# Mutating a nanobody against a bacterial ArsR-type helix-turn-helix protein

Target, an HTH arsR-type domain-containing protein: MRPLIHPAIDDVRPEAILHALSDPARAAIFARIMRAGCVEACSALAAVGDRVIPKSSLSNHFKILREAGLIRSERAGVEVRNHSRWDEIEARFPGLLPGIINAYAATPAGNADGIAALDDD

Starting nanobody: QVQLVESGGGLVQAGGSLRLSCTASGRTSSIFEIAWFRQAPGKERDRVSAIHLKMGLTWYHDSVKGRFTISRDNAKNTVYLQMNSLKPEDTAVYYCAARVPRGEKDRDEYKYWGQGTQVTVSS

This is the structural model for those sequences.
Amino acid sequence: MRPLIHPAIDDVRPEAILHALSDPARAAIFARIMRAGCVEACSALAAVGDRVIPKSSLSNHFKILREAGLIRSERAGVEVRNHSRWDEIEARFPGLLPGIINAYAATPAGNADGIAALDDD
Amino acid sequence: QVQLVESGGGLVQAGGSLRLSCTASGRTSSIFEIAWFRQAPGKERDRVSAIHLKMGLTWYHDSVKGRFTISRDNAKNTVYLQMNSLKPEDTAVYYCAARVPRGEKDRDEYKYWGQGTQVTVSS
């Protein structure tokens, strides 16, 4: 079983955050984790907004988010639980995450990906 | 554990404006979203607007888009609803409510509710 790799907050790089959130589907996944407070199992996020995300792509999306420092993943039996690291990132890079998420929310494409809606699901 | 107190309601003429406030106290770190609901006599309680307390994302019911604006002041643990261009059909008791997500699909769980504040819009 391979370990889940998380950077220490001091090692989190802004370019890694920007790369991780450059994919609208990945940004929508992160916004969903923010709303849920905790997300179990990849299959629970198979559909985000109007988008159906293949199971194989979901695993890679979580890996990218985790290694960029945006989420913390923990094994709970056979499932993986994902928690946002928003407060840590906000403390280190004030305004970075709100700026990115709200920019997506201001576009028609972001609305279609479910970022703009607090309650479409 | 979380208490919500509304203020700012009252009587206003059509076309006028009111600003509602919802102040949260207690274990406010446990809530992620505050919404405004309204209930007119004989009608069901409807969600009017909502704001995510960290991301700042907002939502508006179609009947209030362009007229109402929700905002937050995190330092004061307060959410505001600026209501402009008010109509008689906006007359209702307005409630703020706080959501505590219990899972990815539990979108209806508003655990904490305020006492309500009356808004009356006259012709």
């Amino acid at each position: 079983m391979r370990p889940l790799i998380h950077p220490a907050i001091d090692d989190v790089r802004p370019e890694a955050i920007l790369h991780a959130l450059s994919d609208p589907a990945r940004a929508a996944i992160f916004a969903r984790i923010m709303r849920a407070g905790c997300v179990e199992a990849c299959s629970a996020l198979a559909a985000v907004g109007d988008r159906v995300i293949p199971k194989s792509s979901l695993s890679n999306h979580f890996k990218i988010l985790r290694e960029a420092g945006l989420i913390r993943s923990e094994r709970a039996g056979v499932e993986v639980r994902n928690h946002s690291r928003w407060d840590e990132i906000e403390a280190r890079f004030p305004g970075l995450l709100p700026g990115i998420i709200n920019a997506y929310a201001a576009t028609p494409a972001g609305n279609a990906d479910g970022i703009a809606a607090l309650d479409d699901d | 554990q979380v208490q919500l107190v509304e203020s700012g309601g009252g009587l206003v003429q059509a076309g006028g404006s009111l600003r509602l406030s919802c102040t949260a106290s207690g274990r406010t770190s446990s809530i992620f979203e505050i919404a405004w609901f309204r209930q007119a006599p004989g009608k069901e309680r409807d969600r009017v607007s909502a704001i995510h307390l960290k991301m700042g994302l907002t939502w508006y019911h179609d009947s209030v888009k362009g007229r109402f604006t929700i905002s937050r002041d995190n330092a004061k643990n307060t959410v505001y609803l600026q209501m402009n261009s008010l109509k008689p059909e906006d007359t209702a008791v307005y409630y703020c409510a706080a959501r505590v997500p219990r899972g990815e699909k539990d979108r209806d769980e508003y655990k904490y509710w305020g006492q309500g504040t009356q808004v009356t819009v006259s012709s």

The target site combines a helical stretch from Ala31 to Ala36, the loop after it, helical residues including Trp86, Asp87 and Ile101, and a tail running from hydrophobic Ile115 to acidic Asp121. All structures and binding effects described here are computed predictions, not measurements.

Numbering is sequential along each chain, not by an antibody scheme. Each step mutates the baseline, the best nanobody so far.

## Step 1: Ile51→Val and Arg99→His

Ile51 in CDR2 grazes target Leu118, and Arg99 in CDR3 sits near the like-charged target Arg35. The pair is a predicted gain and becomes the baseline.

Val51 still grazes Leu118, His99 lightly meets Arg35, and binder Phe32 now rests on target Met34. Relief of repulsion is a plausible cause, although binder Arg47 and Arg107 now approach target arginines, and neither mutation is tested alone.

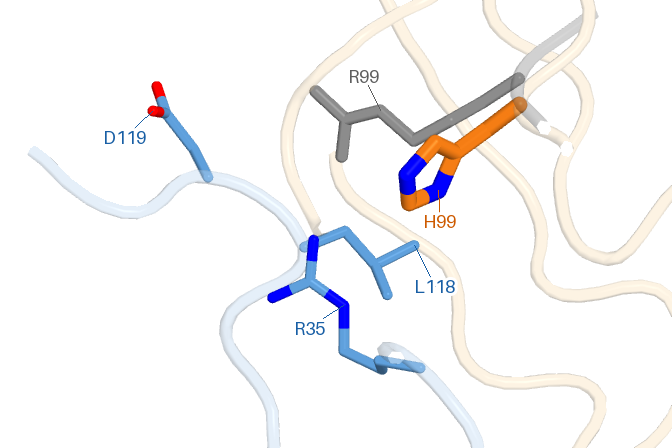
Arg99→His, old side chain gray and new orange, with target Arg35, Leu118 and Asp119 in blue. Dashes in these pictures mark polar contacts in a single prediction; only those that persist from model to model count as bonds in the text.

## Step 2: Lys54→Trp and Trp59→Arg

In CDR2, Lys54 lies against target Met34 and Trp86 and forms a salt bridge with Asp87, while Trp59 covers target Leu118 and Asp119. The variant is far inferior by the score.

No reliable bound arrangement emerges. Losing either the salt bridge or the aromatic cover could be responsible.

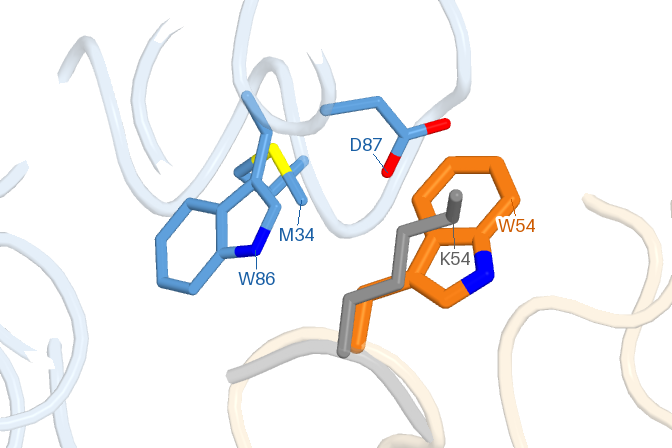
Lys54→Trp overlaid on the baseline pose, with target Met34, Trp86 and Asp87.

## Step 3: Phe32→Tyr and Arg107→Pro

Phe32 in CDR1 contacts target Met34 and Gly37. Arg107 in CDR3 leans on target Arg32 and Ala36, close to the positive charges of Arg32 and Arg35. The modelled interaction gets weaker.

Tyr32 keeps the same partners, but Pro107 has no lasting contact, and binder Asp108 leaves target Asp120. Lost packing or a distorted loop may outweigh the reduced repulsion.

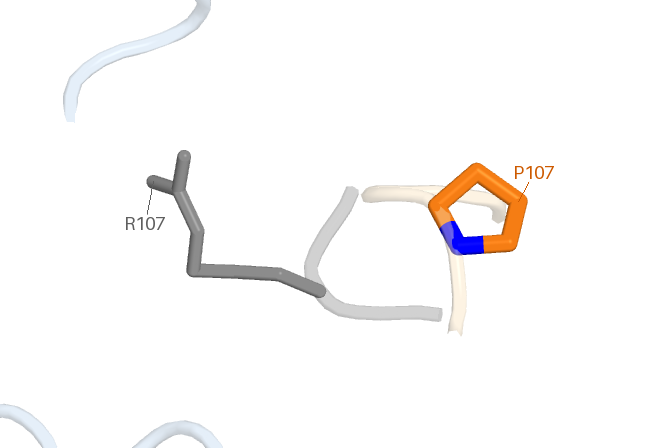
Arg107→Pro, with the old binder overlaid on the new pose and no target residue close enough to draw.

## Step 4: Glu33→Ser and Gly103→Asn

Glu33 in CDR1 forms a salt bridge with target Arg35 and touches Leu118. Gly103 in CDR3 shares a backbone hydrogen bond with target Ala36. The predicted loss is large.

The nanobody cannot be placed with confidence. Serine gives up the charge pairing, and asparagine may resist a backbone shape that glycine allows.

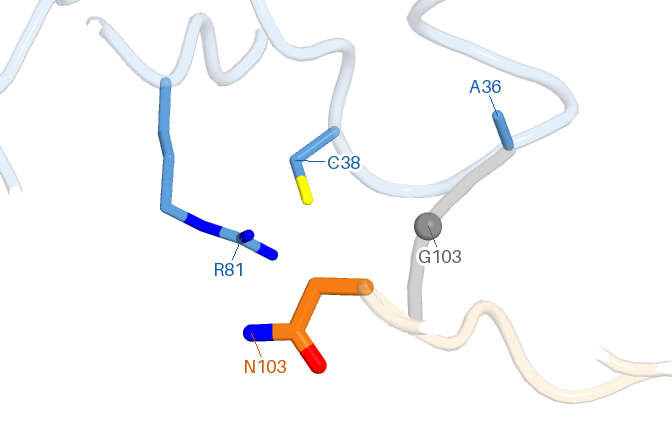
Gly103→Asn overlaid on the baseline pose, with target Ala36, Cys38 and Arg81.

## Step 5: Leu57→Phe and Tyr110→Pro

Leu57 in CDR2 nestles among target Ile101, Asn102 and Ile115, whereas Tyr110 in CDR3 has no consistent partner. The change is computed to be strongly unfavorable.

The binding geometry is unresolved. The ring may crowd the target, or proline may disturb the base of CDR3.

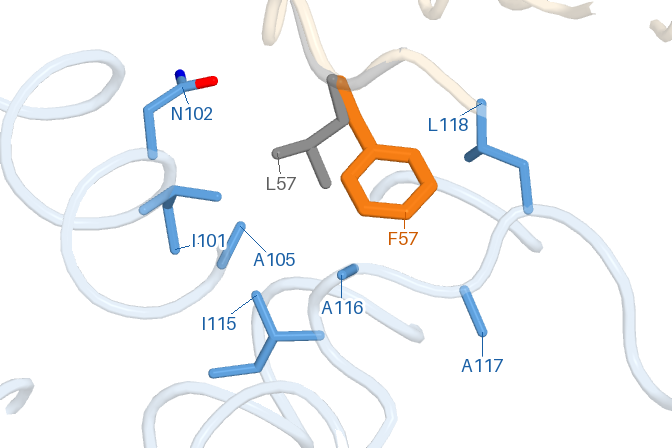
Leu57→Phe overlaid on the baseline pose, with target Ile101, Asn102 and Ile115.

## Step 6: Leu57→Ile and Pro101→Ala

Leu57 starts in the same patch, and Pro101 in CDR3 rests on target Ala36. This variant is expected to be a weaker binder.

Ile57 keeps target Ile101 and Ile115 but trades Asn102 for Ala105 and Ala116. Binder Ala101 only brushes the target, and binder Phe32, Arg47 and Asp108 lose contacts, suggesting that small shape changes shift the wider interface.

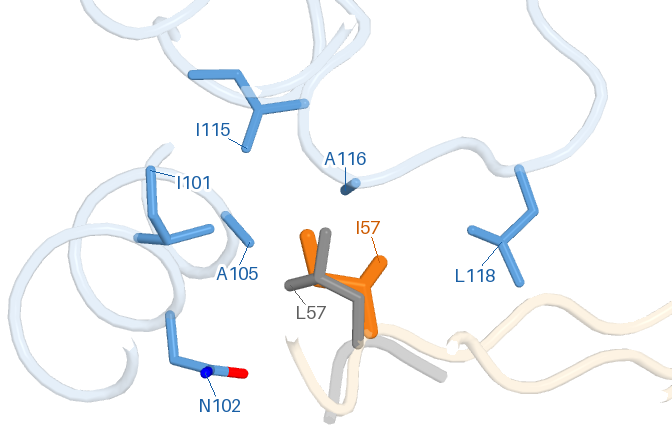
Leu57→Ile with target Ile101, Asn102, Ala105, Ile115 and Ala116.

## Step 7: Phe32→Trp and Asp108→Ile

Phe32 lies on target Met34 and Gly37, and Asp108 in CDR3 presses against another acid, target Asp120. The result is superior by the score, and both mutations join the baseline.

Trp32 additionally reaches target Arg35. Ile108 also meets Arg35, and its backbone hydrogen-bonds to target Asp121. Binder His99 now bonds to the Arg35 backbone, and binder Asp106 engages target Arg32 and Val39. In exchange, binder Pro101 and Gly103 lose their hold on target Ala36, and binder His52 its packing against Arg35. A broader ring and less acid-acid repulsion may both help, but their shares cannot be separated.

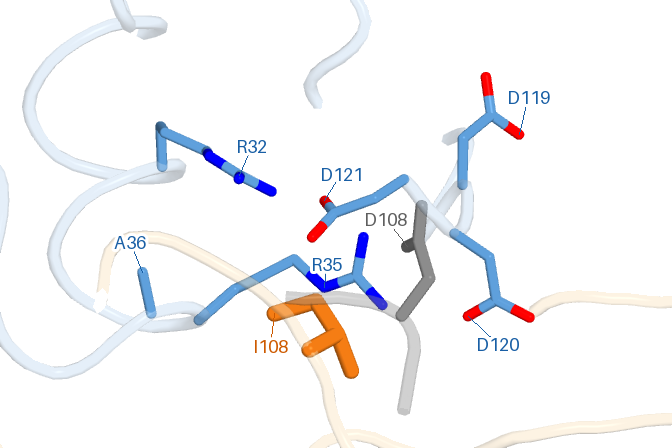
Asp108→Ile with target Arg35, Asp120 and Asp121.

## Step 8: Leu57→Val and Tyr110→Leu

Leu57 now contacts target Ile101, Asn102, Ile115 and Leu118, while Tyr110 skims target Arg35 and Asp120. The modelled interaction gets much weaker.

Val57 touches target Ala105 and Ala116 instead, and Leu110 has no stable partner. Binder Glu33 and Ala50 settle on target Leu118, but binder Arg47 and His99 lose their hydrogen bonds to the target backbone. Valine may be too short to fill leucine's place.

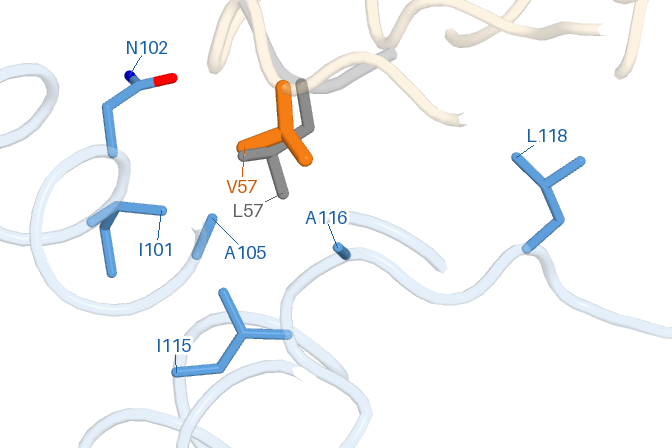
Leu57→Val with target Ile101, Ala105, Ile115 and Ala116.

## Step 9: His52→Gln and Arg107→Ser

His52 in CDR2 contacts target Met34 and Leu118 and hydrogen-bonds to the Met34 backbone. Arg107 now only brushes target Arg32, Ala36 and Asp121. A large predicted loss follows.

No dependable pose is found. Histidine has more contacts to lose, making its replacement the likelier cause.

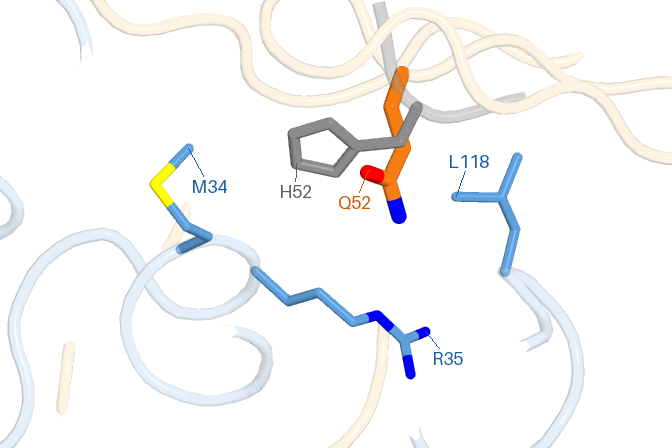
His52→Gln with target Met34, Arg35 and Leu118.

## Step 10: Lys105→Tyr and Asp106→Ser

In CDR3, Lys105 grazes target Ala36 and Cys38. Asp106 rests on target Val39 and Ala44, its backbone bonded to target Arg32. Predicted binding is essentially unchanged, and the baseline stays.

Tyr105 hydrogen-bonds to Arg32, while Ser106 merely skims Ala36. The new bond may offset the lost contacts.

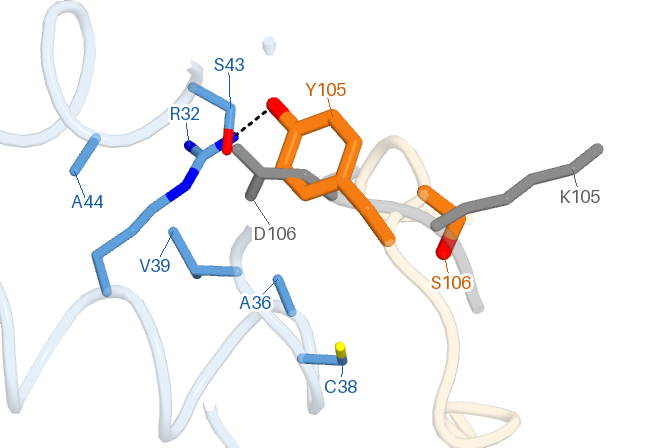
Lys105→Tyr and Asp106→Ser with target Arg32, Ala36, Val39 and Ala44.

## Step 11: Lys54→Ile and Tyr110→Pro

Lys54 spans target Met34, Trp86 and Asp87, and Tyr110 lightly meets target Arg35 and Asp120. By the score, this pair is far inferior.

The complex is too uncertain to read. Isoleucine cannot form the salt bridge, though the proline, also present in step 5, may contribute.

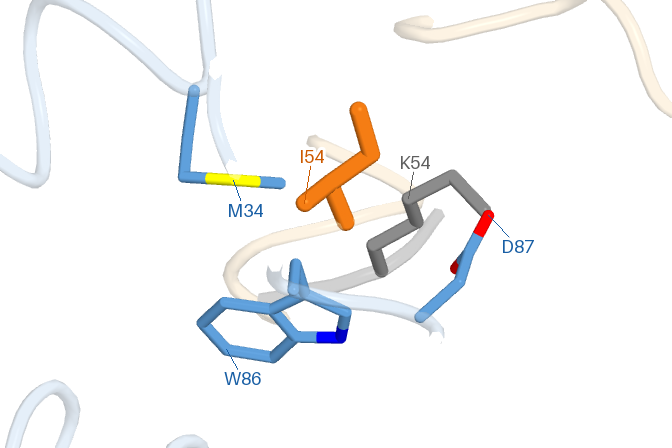
Lys54→Ile overlaid on the baseline pose, with target Met34, Trp86 and Asp87.

## Step 12: Ala50→Gly and Leu57→Gly

Ala50 in CDR2 just reaches target Leu118, and Leu57 sits between target Ile101 and the tail. A much weaker binder is expected.

No clear docking results. The glycines remove hydrophobic surface and probably loosen CDR2.

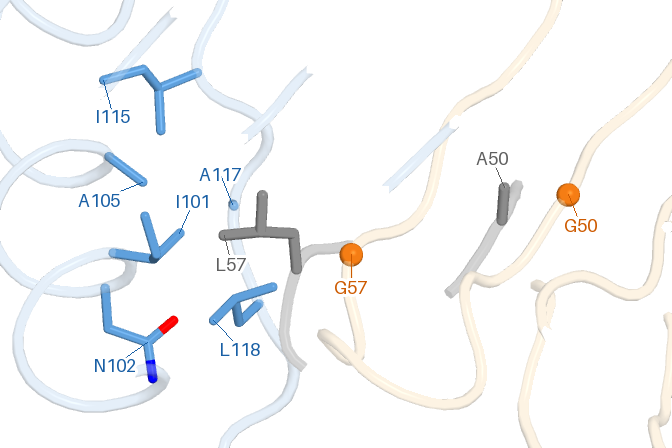
Ala50→Gly and Leu57→Gly with target Ile101, Ile115 and Leu118.

## Step 13: Val51→Thr and Met55→Lys

Val51 grazes target Leu118. Met55 in CDR2 fits among target Ala31, Met34, Trp86 and Ile101, its backbone bonded to Asn102. These mutations are computed to be highly unfavorable.

The nanobody's placement is unreliable, plausibly because a charge is costly to bury in this nonpolar pocket.

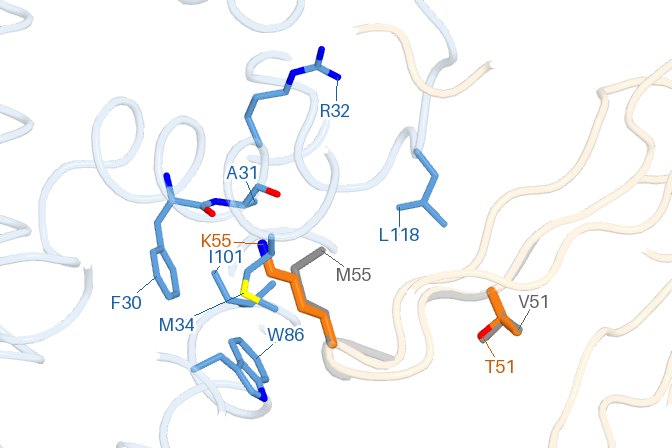
Val51→Thr and Met55→Lys overlaid on the baseline pose, with target Ala31, Met34, Trp86, Ile101 and Leu118.

## Step 14: Lys54→Phe and Met55→Leu

Both original residues contact target Met34 and Trp86, and Lys54 pairs with target Asp87. The modelled interaction weakens sharply.

There is no trustworthy pose. Hydrophobicity alone seems insufficient: phenylalanine lacks the charge, and branched leucine may fit less well than flexible methionine.

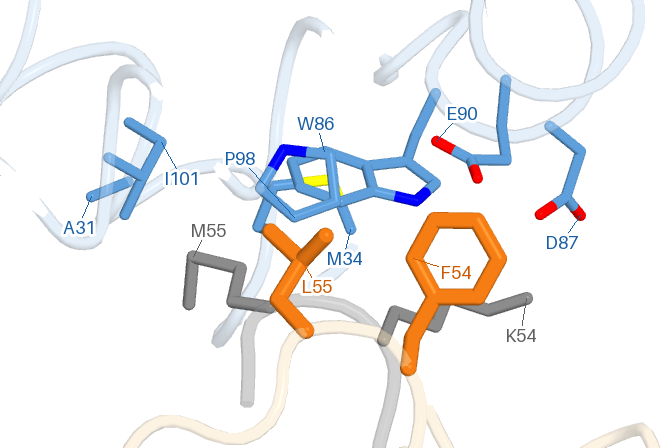
Lys54→Phe and Met55→Leu overlaid on the baseline pose, with target Met34, Trp86, Asp87 and Ile101.

## Step 15: His52→Met and Arg107→Leu

His52 bonds to the backbone of target Met34, while Arg107 skims target Arg32, Ala36 and Asp121. The outcome is a steep predicted loss.

New contacts cannot be assigned. Methionine's side chain cannot donate a hydrogen bond, which may matter here.

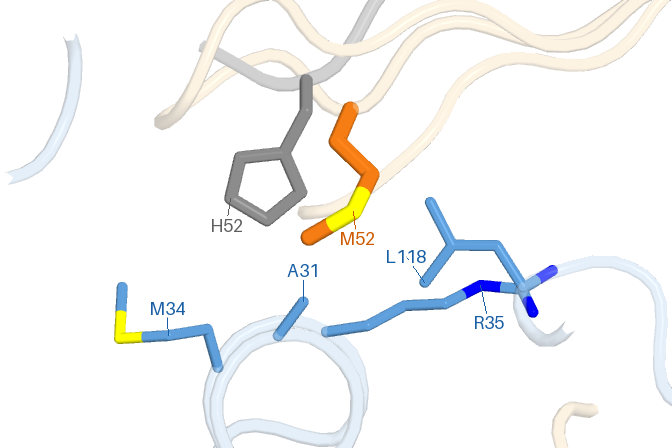
His52→Met with target Ala31, Met34, Arg35 and Leu118.

## Step 16: His52→Phe and His99→Trp

The histidines hydrogen-bond to the target backbone at Met34 and Arg35, respectively. The variant is expected to bind far more weakly.

It finds no convincing position. With steps 9 and 15, this suggests that position 52 needs both histidine's shape and its polarity, although tryptophan's bulk could also interfere.

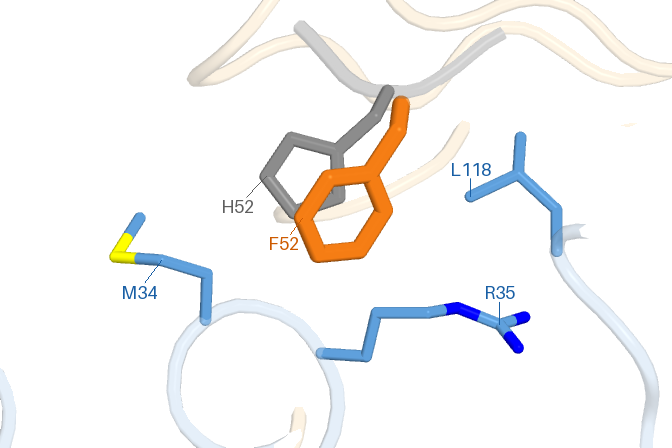
His52→Phe overlaid on the baseline pose, with target Met34, Arg35 and Leu118.

## The final design

The best design comes from step 7 and carries Phe32→Trp, Ile51→Val, Arg99→His and Asp108→Ile. It is far superior to the start by the score, and its interface is predicted with confidence.

Final sequence: QVQLVESGGGLVQAGGSLRLSCTASGRTSSIWEIAWFRQAPGKERDRVSAVHLKMGLTWYHDSVKGRFTISRDNAKNTVYLQMNSLKPEDTAVYYCAAHVPRGEKDRIEYKYWGQGTQVTVSS

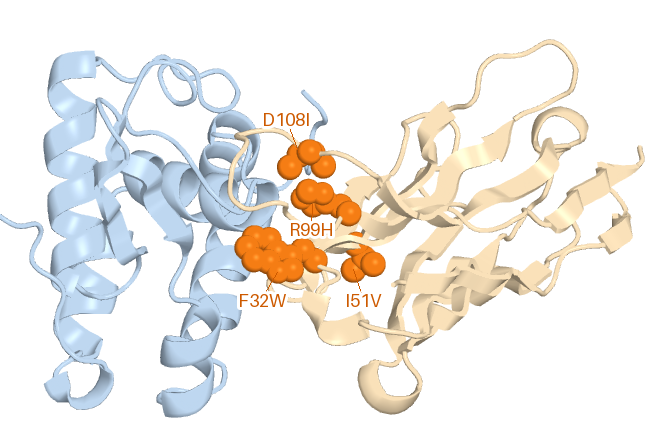
The final complex, target pale blue and binder pale orange, with mutated side chains as orange spheres.

## What this target wants

Because mutations come in pairs, preferences at single positions are inferences. The predictions favor a conserved CDR2: His52 bonding to the target Met34 backbone, positive Lys54 reaching target Asp87, flexible nonpolar Met55 beside target Trp86, Leu57 fitted against target Ile101 and Ile115, and aromatic Trp59 over target Leu118.

Around target Arg35, they favor the binder's acidic Glu33, hydrogen-bonding His99, and broad or nonpolar packing from Trp32 and Ile108. Framework Arg47 adds a salt bridge to target Asp120, and binder positions 105 and 106 show some tolerance.

The predictions argue against like charges at binder positions 99 and 108, a charge at 55, resizing or rebranching Leu57, replacing His52 or Lys54, and proline at 107 or 110.